# Reshaping a two-helix minibinder for an anti-anti-sigma factor

The starting design was a 63-residue minibinder that laid two helices against an anti-anti-sigma factor from Actinomycetospora. All structures here were computed, so read every effect on binding as a prediction, not a measurement.

Target: MMAPRTGGRDAAERWFPVVGDDAVGPGLTVAPTQPRRGVVLVRVLGEIDMLTVQHLRDVVEGAIGAVADERDGELMAPGEVPSVICDLEGVTFLGASGLDVFAAVHETAVERGVHLVLVAAHRTVVRPLHLTALDRRLTVTPAHPEVGRVAAPGRFSR

Starting binder: GDEKFLEGVRKYLPIAKRYSEIVKKDESPDAKEFYKDMPKELARYVIAYLKKKAEERRRRGEQ

The predicted pose of the binder on its target:
């Protein structure tokens, strides 16, 4: 019987708590998209904690590798910097394990020559990054940067 | 299994210690809130493990 799991099983709740909001699925959505060659946007929604942090790491490291490979294969316009944009506006919890992953993926991005940007304005993300001084190493911005563009003057003589 | 769970805890504790030591120098309300979040993360992990173990007992032939 494939009955939906809704409130209505009082006896089951006393013995086995209903798998409710606090236990549904992984609790994190990590959705990469590629708006242009050399740029991956990773939208992150939900809770970054011990249960979800490996999935986050896998996706972000994959994105870093993908844009680095595009640069190495000369698939990007001259002067463009391979970039990964992590949109954290939908993050509702950021635990210590998540801070550690951002430190680690930052190191990977530096090693691969990839520009990693965290988009965050809500105190849920900004506060832990500031308290731990990770915002001094990471690029954290309150608004989406102009994606894929290098603000370099490219044309010096003109 | 149980070994993967224990490994997760073993990995987490030094991480939690590192960041709590960085933050403990700060007595602001934000730092105090951060300290509250540290136990919540571990508790969520333990609870999820216990729920998984209870579900496994049920699936393997509840008695």
């Amino acid at each position: 019987m494939m009955a939906p799991r809704t409130g209505g099983r009082d006896a089951a709740e006393r013995w086995f708590p209903v798998v409710g909001d606090d236990a549904v699925g992984p609790g994190l959505t990590v959705a990469p998209t590629q708006p242009r060659r050399g740029v991956v946007l990773v939208r992150v929604l939900g809770e970054i904690d011990m249960l979800t942090v490996q999935h986050l790491r896998d996706v972000v490291e994959g994105a870093i590798g993908a844009v680095a490979d595009e640069r190495d294969g000369e698939l990007m316009a001259p002067g463009e910097v391979p970039s990964v944009i992590c949109d954290l506006e939908g993050v509702t919890f950021l635990g210590a394990s998540g801070l550690d992953v951002f430190a680690a993926v930052h190191e990977t991005a530096v090693e691969r020559g990839v520009h990693l940007v965290l988009v965050a304005a809500h105190r849920t993300v900004v506060r832990p990054l500031h308290l731990t001084a990770l915002d001094r190493r990471l690029t954290v911005t309150p608004a989406h940067p102009e994606v894929g563009r290098v603000a370099a003057p490219g044309r010096f003589s003109r | 299994g149980d070994e993967k769970f224990l490994e997760g805890v073993r990995k987490y504790l030094p991480i939690a210690k590192r960041y709590s030591e960085i933050v403990k120098k700060d007595e602001s309300p934000d730092a105090k809130e951060f300290y509250k979040d540290m136990p919540k993360e571990l508790a969520r992990y333990v609870i999820a493990y216990l729920k998984k173990k209870a579900e496994e007992r049920r699936r393997r032939g509840e008695q």

The binder's first helix ran across the target's Ala96, Leu99, Asp100 and Thr132. Its second helix stretched from the target's basic Arg123 and Arg127, past Phe93, to the hydrophobic Met50 and Leu51. Each design below was built from, and compared with, the best one so far, called the parent.

## The second helix's contact face

Swapping tyrosine 45 to arginine was predicted to weaken binding severely. The tyrosine had rested on the target's Met50 and Leu51, and with arginine the binder could not be placed reliably. That greasy patch probably suited a ring much better than a charge. The parent stayed.

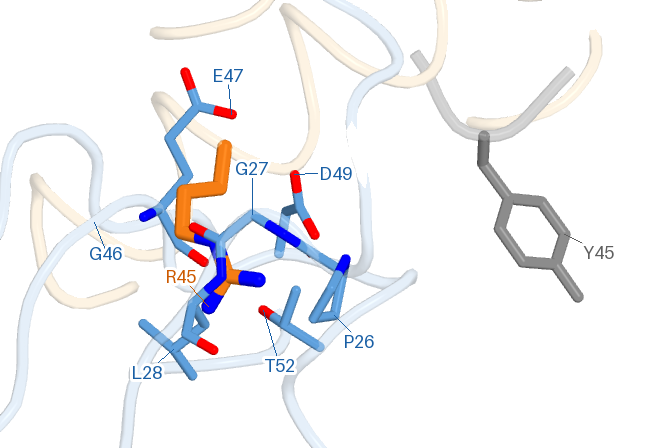
Tyrosine 45 to arginine, overlaid on the parent's pose near target Glu47, Asp49 and Thr52, with the old side chain gray, the new one orange and target residues blue. The close-ups each come from a single predicted structure, whose polar contacts are dashed; the text counts only contacts that most of the models share.

With glutamate 33 changed to tryptophan, the design was predicted to bind more weakly and was dropped. Glutamate had formed salt bridges with the target's Arg123 and Arg127, whereas tryptophan leaned on Pro128. The new packing apparently did not repay the lost charge pairing.

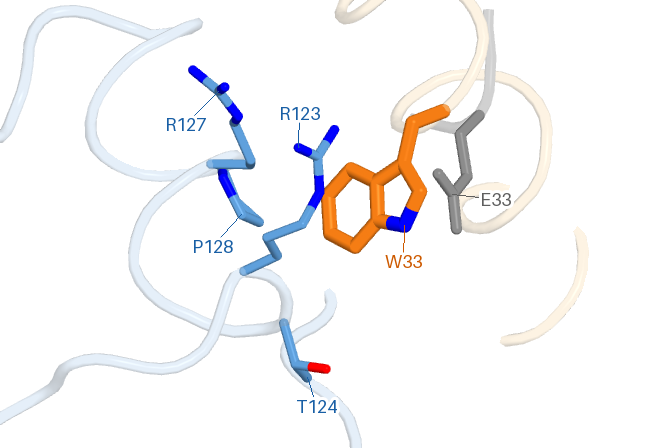
Glutamate 33 to tryptophan, beside target Arg123, Arg127 and Pro128.

## The first helix and the target's N-terminal loop

Tyrosine 19 to phenylalanine and glutamate 55 to arginine were together predicted to strengthen binding. Phe19 kept the old ring's contacts with target Leu99, Asp100, Thr132 and Leu134 and added Ala96. Glu55 had lacked a steady partner, but Arg55 formed a salt bridge with the target's Asp21. Binder Tyr12 also picked up target Ala96, and binder Lys40 reached Phe93. Either a less polar ring or the new charge pair could have helped, and both swaps entered the new parent.

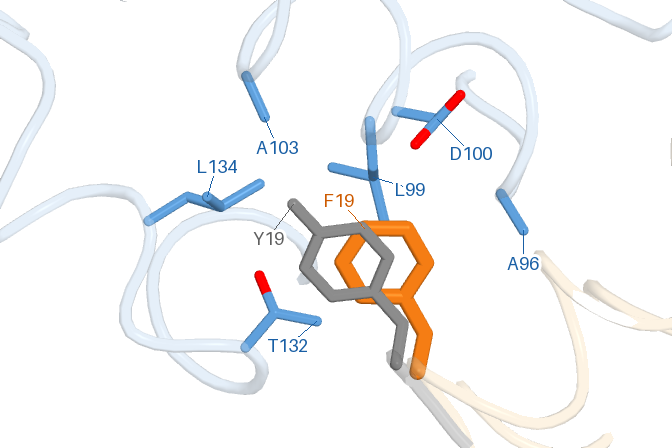
Tyrosine 19 to phenylalanine, among target Ala96, Leu99, Asp100, Thr132 and Leu134.

Changing tyrosine 12 to phenylalanine left predicted binding about the same. The ring still met the target's Met50 and Ala96 and now touched Phe16 too, so the hydroxyl seemed to matter little. The parent kept its tyrosine.

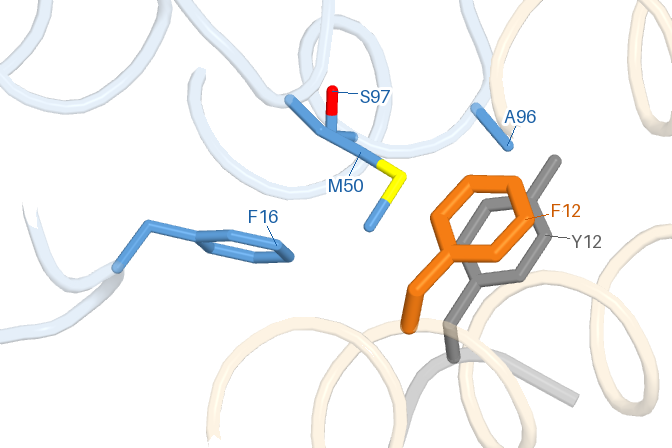
Tyrosine 12 to phenylalanine, with target Phe16, Met50, Ala96 and Ser97.

A design combining glycine 1 to serine with glycine 8 to asparagine was predicted to bind more weakly. Position 1 had no lasting contact in either form, and position 8 only grazed the target's Met50. Elsewhere, binder Tyr12, Val23 and Asp37 lost contact with target Ala96, Thr132 and Phe93, respectively. The binder may have shifted, but the swapped residues' own contacts did not explain why. Both glycines stayed.

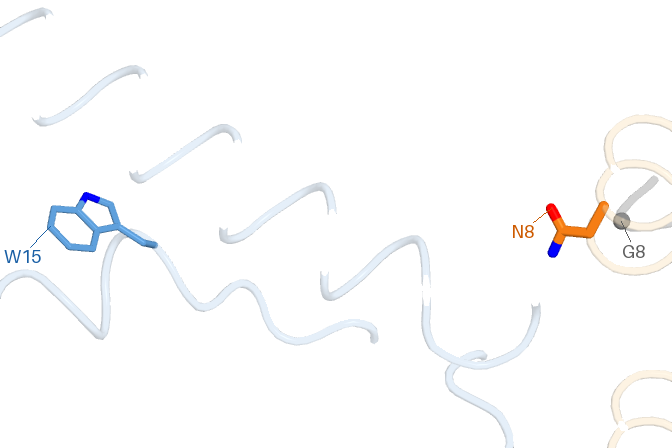
Glycine 8 to asparagine, near target Trp15.

Proline 14 to alanine was predicted to strengthen binding and was carried forward. Neither residue held a steady contact with the target, although binder Tyr49 gained one with target Val19. Proline lacks the backbone NH used in helical hydrogen bonds, so alanine may have helped indirectly by steadying the first helix.

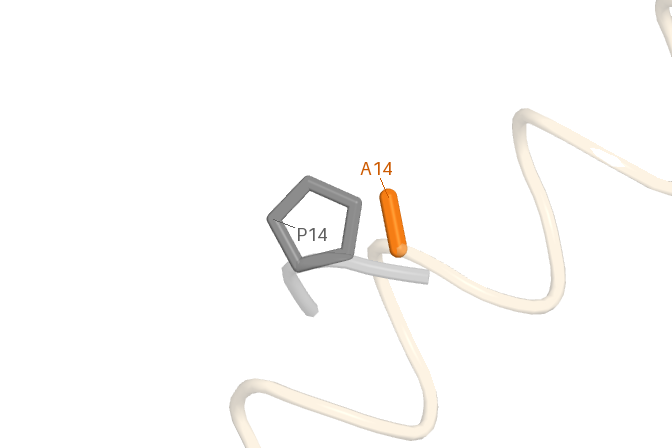
Proline 14 to alanine, with no target residue near enough to draw.

Returning phenylalanine 19 to tyrosine made no appreciable difference to predicted binding. Tyrosine hydrogen-bonded to the side chain and backbone of target Asp100 but gave up Leu134, while binder Lys11 lost a hydrogen bond to the backbone of target Trp15. Either ring seemed acceptable, which hinted that Arg55 had supplied much of the earlier gain. Phe19 remained.

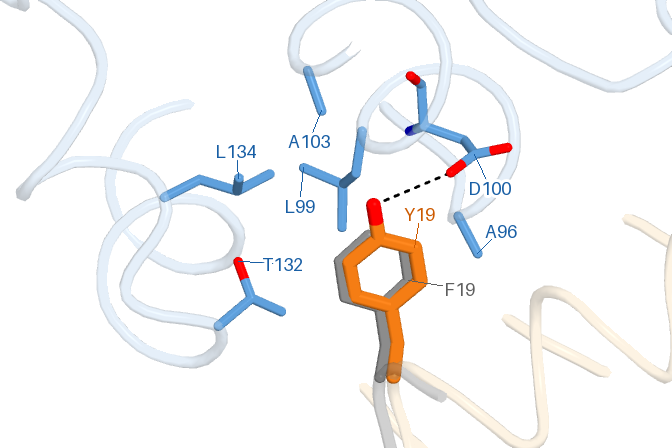
Phenylalanine 19 to tyrosine, beside target Leu99, Asp100, Thr132 and Leu134.

After a swap of valine 23 to isoleucine, the design was predicted to bind about as tightly as the parent. Both side chains sat against the target's Leu131 and Thr132, so the extra carbon found no new partner. Binder Lys52 gained target Val19, while binder Phe34 lost Thr132. Valine was retained.

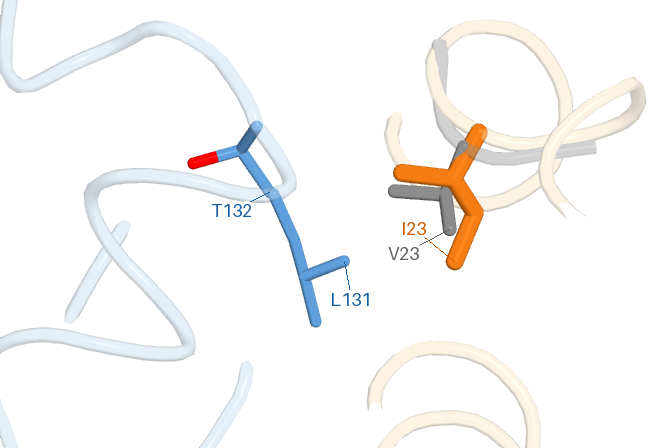
Valine 23 to isoleucine, against target Leu131 and Thr132.

## Around the target's Phe93 and Met50

Arginine 44 to glutamate had little net effect on predicted binding. Arginine had formed salt bridges with the target's Glu47 and Asp49, and glutamate put a negative charge beside those acids. Meanwhile binder Lys11, Met38 and Lys52 gained contacts with target Trp15, Ala96 and Val19, respectively. Those may have compensated, or the bridges may have been worth little. The swap was not kept.

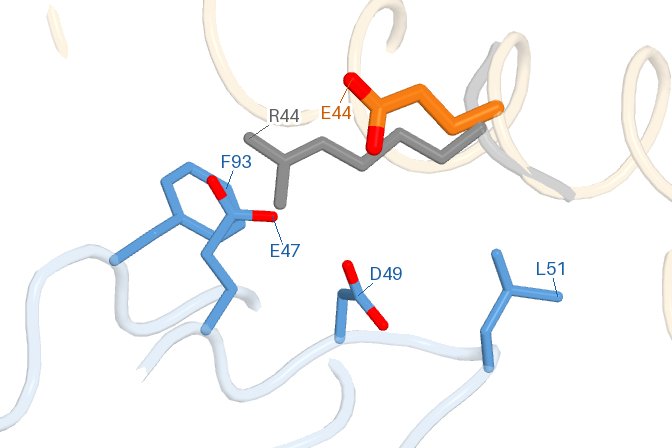
Arginine 44 to glutamate, near target Glu47, Asp49, Leu51 and Phe93.

Pairing aspartate 30 to glutamate with glutamate 41 to asparagine was predicted to weaken binding drastically, and no dependable bound arrangement emerged. Asp30 had paired with target Arg123 and touched Arg127 and Leu131. Glu41 had hydrogen-bonded to the backbone of target Met50, Ala96 and Ser97, and to the Ser97 side chain. The shorter, neutral asparagine probably could not reproduce that network, though the longer acid at position 30 may have shared the blame. Both swaps were discarded.

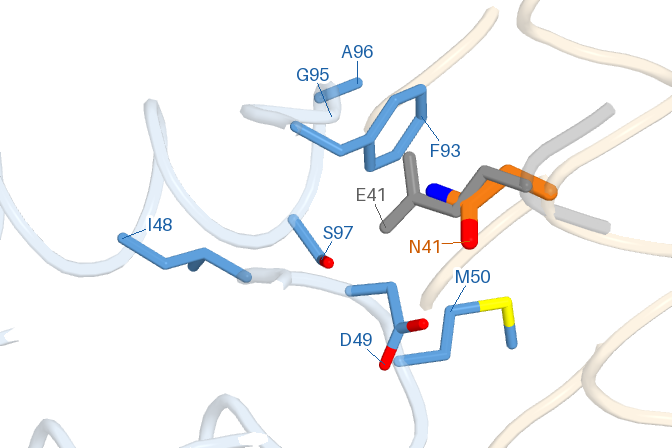
Glutamate 41 to asparagine, among target Met50, Phe93, Gly95, Ala96 and Ser97.

With lysine 11 to serine and aspartate 37 to tyrosine, the next design was predicted to bind far more weakly. Lysine had lain against target Phe16 and hydrogen-bonded to the backbone of Arg14 and Trp15, a loop that serine scarcely reached. Tyr37 met target Phe93 just as aspartate had. Lost reach was a plausible cause, but so was putting a bulky ring in place of a small acid. Neither swap survived.

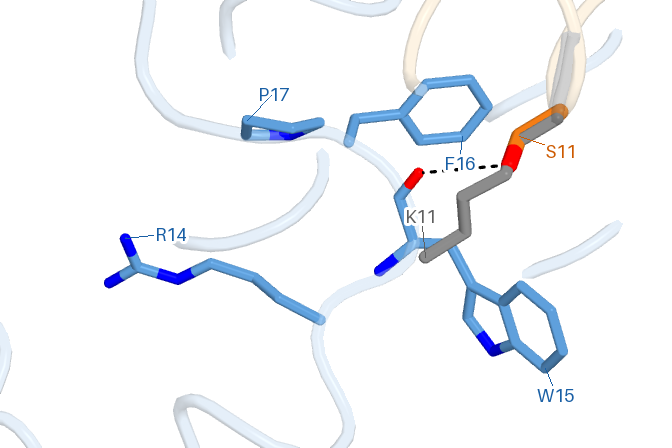
Lysine 11 to serine, alongside target Arg14, Trp15, Phe16 and Pro17.

Changing proline 39 to alanine gave a design predicted to bind more tightly, and it became the parent. Position 39 had no stable target contact before or after. Nearby, binder Met38 gained target Ala96 while binder Leu42 lost Met50. As at position 14, a more regular helix was a likely explanation.

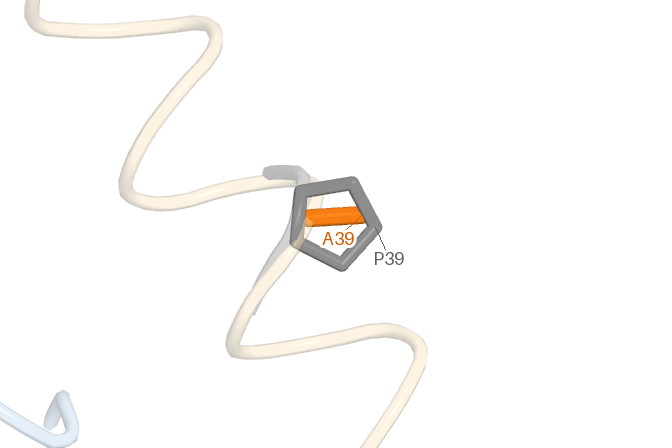
Proline 39 to alanine, with no target residue within drawing range.

Predicted binding held steady on swapping tyrosine 45 to phenylalanine. The ring stayed on target Val19 and Met50 but lost Leu51 and a hydrogen bond to the Pro17 backbone. Elsewhere, binder Lys11 and Leu42 gained contacts while Phe5 and Glu7 lost theirs. Set beside the arginine result, this suggested that the ring mattered more than its hydroxyl. Tyr45 stayed.

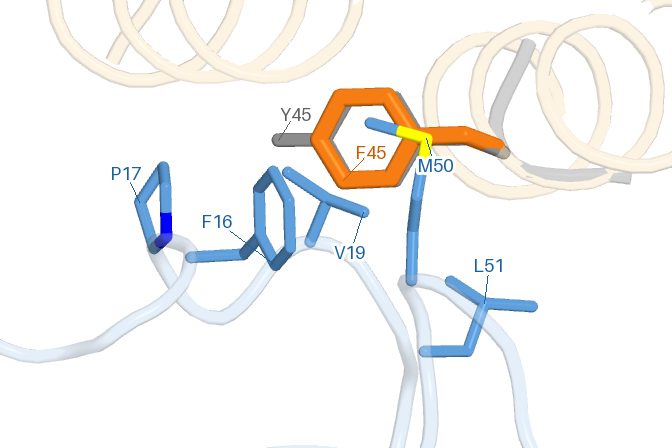
Tyrosine 45 to phenylalanine, with target Pro17, Val19, Met50 and Leu51.

## The Leu99 patch and the acidic loop

Isoleucine 15 to alanine, together with phenylalanine 34 to tyrosine, was predicted to weaken binding greatly. Ile15 had touched target Phe16, Ala96 and Asp100, of which alanine kept only Asp100. Phe34 had nestled against target Leu99, Pro128, Leu131 and Thr132, of which tyrosine kept only Thr132. Binder Met38 and Arg44 lost packing too, although Asp26 gained some. Shrinking one side chain and adding a hydroxyl to the other could each have disrupted the hydrophobic fit. The pair was rejected.

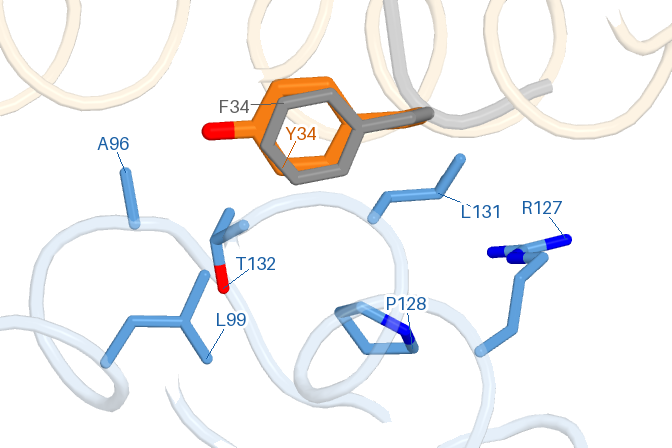
Phenylalanine 34 to tyrosine, among target Leu99, Pro128, Leu131 and Thr132.

The design carrying glycine 8 to valine and phenylalanine 19 to serine was predicted to bind more weakly and was set aside. Valine settled against target Trp15 and Phe16, where glycine had made only glancing contact with the loop. Serine, however, merely brushed target Ala96, abandoning Leu99, Asp100, Thr132 and Leu134. Losing the ring seemed the likelier cause, but binder Lys4, Phe5 and Glu7 also came off the target's N-terminal loop, so valine could not be cleared.

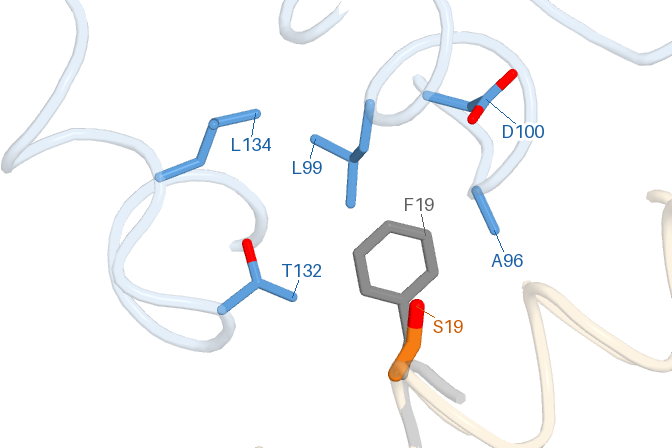
Phenylalanine 19 to serine, facing target Ala96, Leu99, Asp100, Thr132 and Leu134.

Arginine 44 to serine left predicted binding essentially unchanged. The salt bridges to target Glu47 and Asp49 vanished along with the Phe93 contact, leaving a faint touch on Leu51. This supported the idea that the bridges added little, as often happens when water competes for charged groups. The parent stood.

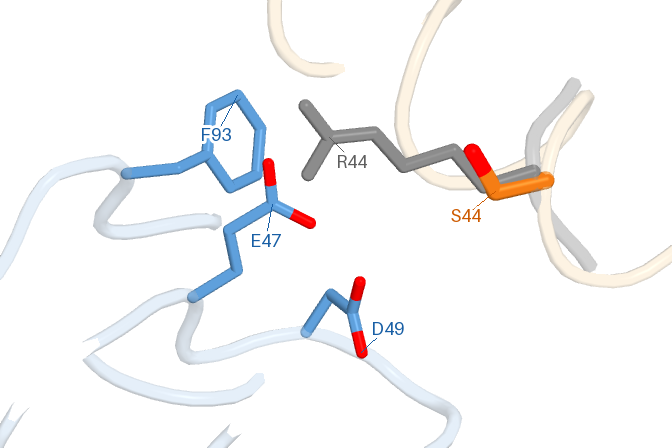
Arginine 44 to serine, near target Glu47, Asp49 and Phe93.

When phenylalanine 19 to tyrosine was combined with aspartate 26 to valine, the binder was predicted to bind much more weakly, and its placement became uncertain. In the parent, Phe19 had covered the target's Leu99 patch, while Asp26, in the loop between the binder's helices, only skimmed target Leu131. Because an earlier parent had tolerated Tyr19, suspicion fell on valine distorting that loop, though it was never tested alone. Neither swap was adopted.

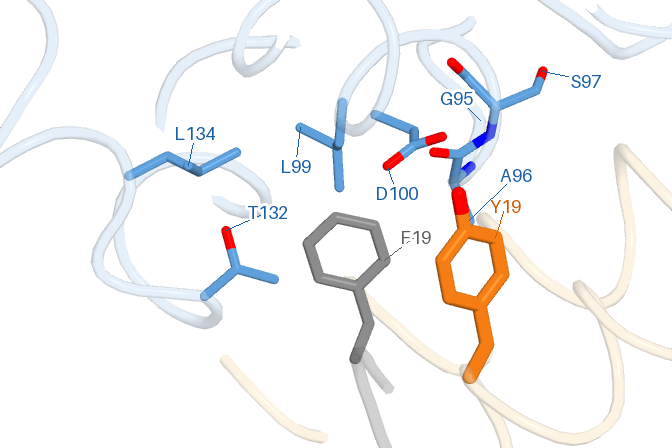
Phenylalanine 19 to tyrosine, overlaid on the parent's pose near target Ala96, Leu99, Asp100 and Thr132.

Swapping arginine 44 to lysine was predicted to leave binding much as it was. Lysine preserved the salt bridges to target Glu47 and Asp49 and touched Leu51 instead of Phe93, while binder Leu42 regained Met50. The position again looked permissive, and arginine stayed.

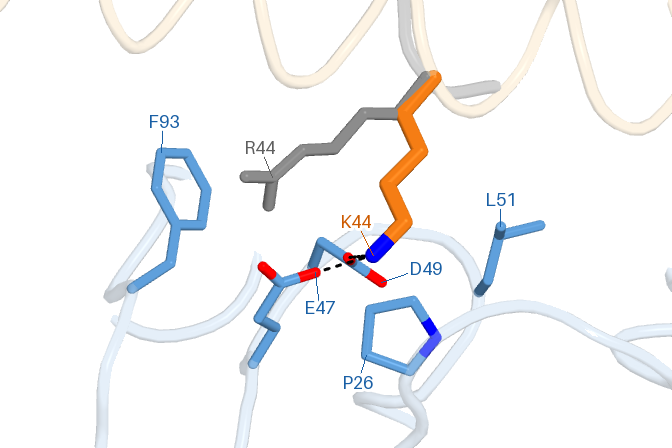
Arginine 44 to lysine, beside target Glu47, Asp49, Leu51 and Phe93.

## The whole interface

The best design carried proline 14 to alanine, tyrosine 19 to phenylalanine, proline 39 to alanine and glutamate 55 to arginine. It was predicted to bind far more tightly than the start, with a confidently modeled interface.

Final binder: GDEKFLEGVRKYLAIAKRFSEIVKKDESPDAKEFYKDMAKELARYVIAYLKKKARERRRRGEQ

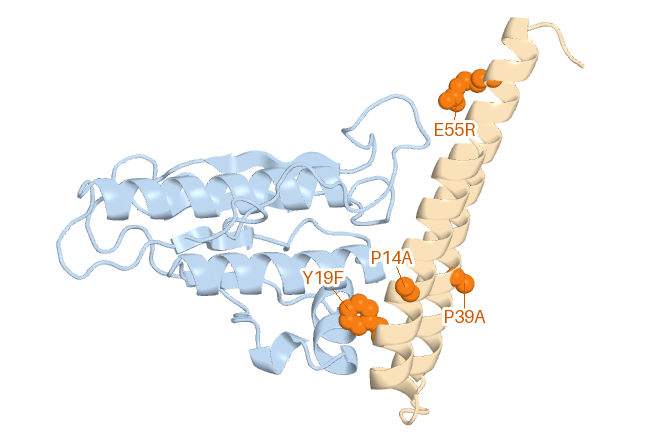
The final complex, with the target pale blue, the binder pale orange and side chains that differ from the start as orange spheres.

The predictions favored hydrophobic coverage of the target's Ala96, Leu99 and Leu131 by binder Ile15, Phe34 and an aromatic ring at position 19, plus another ring at position 45 over target Met50. Phenylalanine or tyrosine served at both 19 and 45. Among polar contacts, they favored an acid at binder position 33 facing target Arg123 and Arg127. They also pointed to binder Glu41 against the target's backbone, Lys11 reaching its N-terminal loop and Arg55 beside its Asp21, though the evidence for these, as for Ile15 and Phe34, came from paired swaps. Binder position 44 accepted positive, neutral and negative side chains.

The things to avoid, by these predictions, were arginine at binder position 45, trading the salt bridges at 33 for bulk, and probably shrinking 15 or 19. Proline at 14 or 39 belonged with them: alanine was favored within both helices, even though neither position steadily touched the target.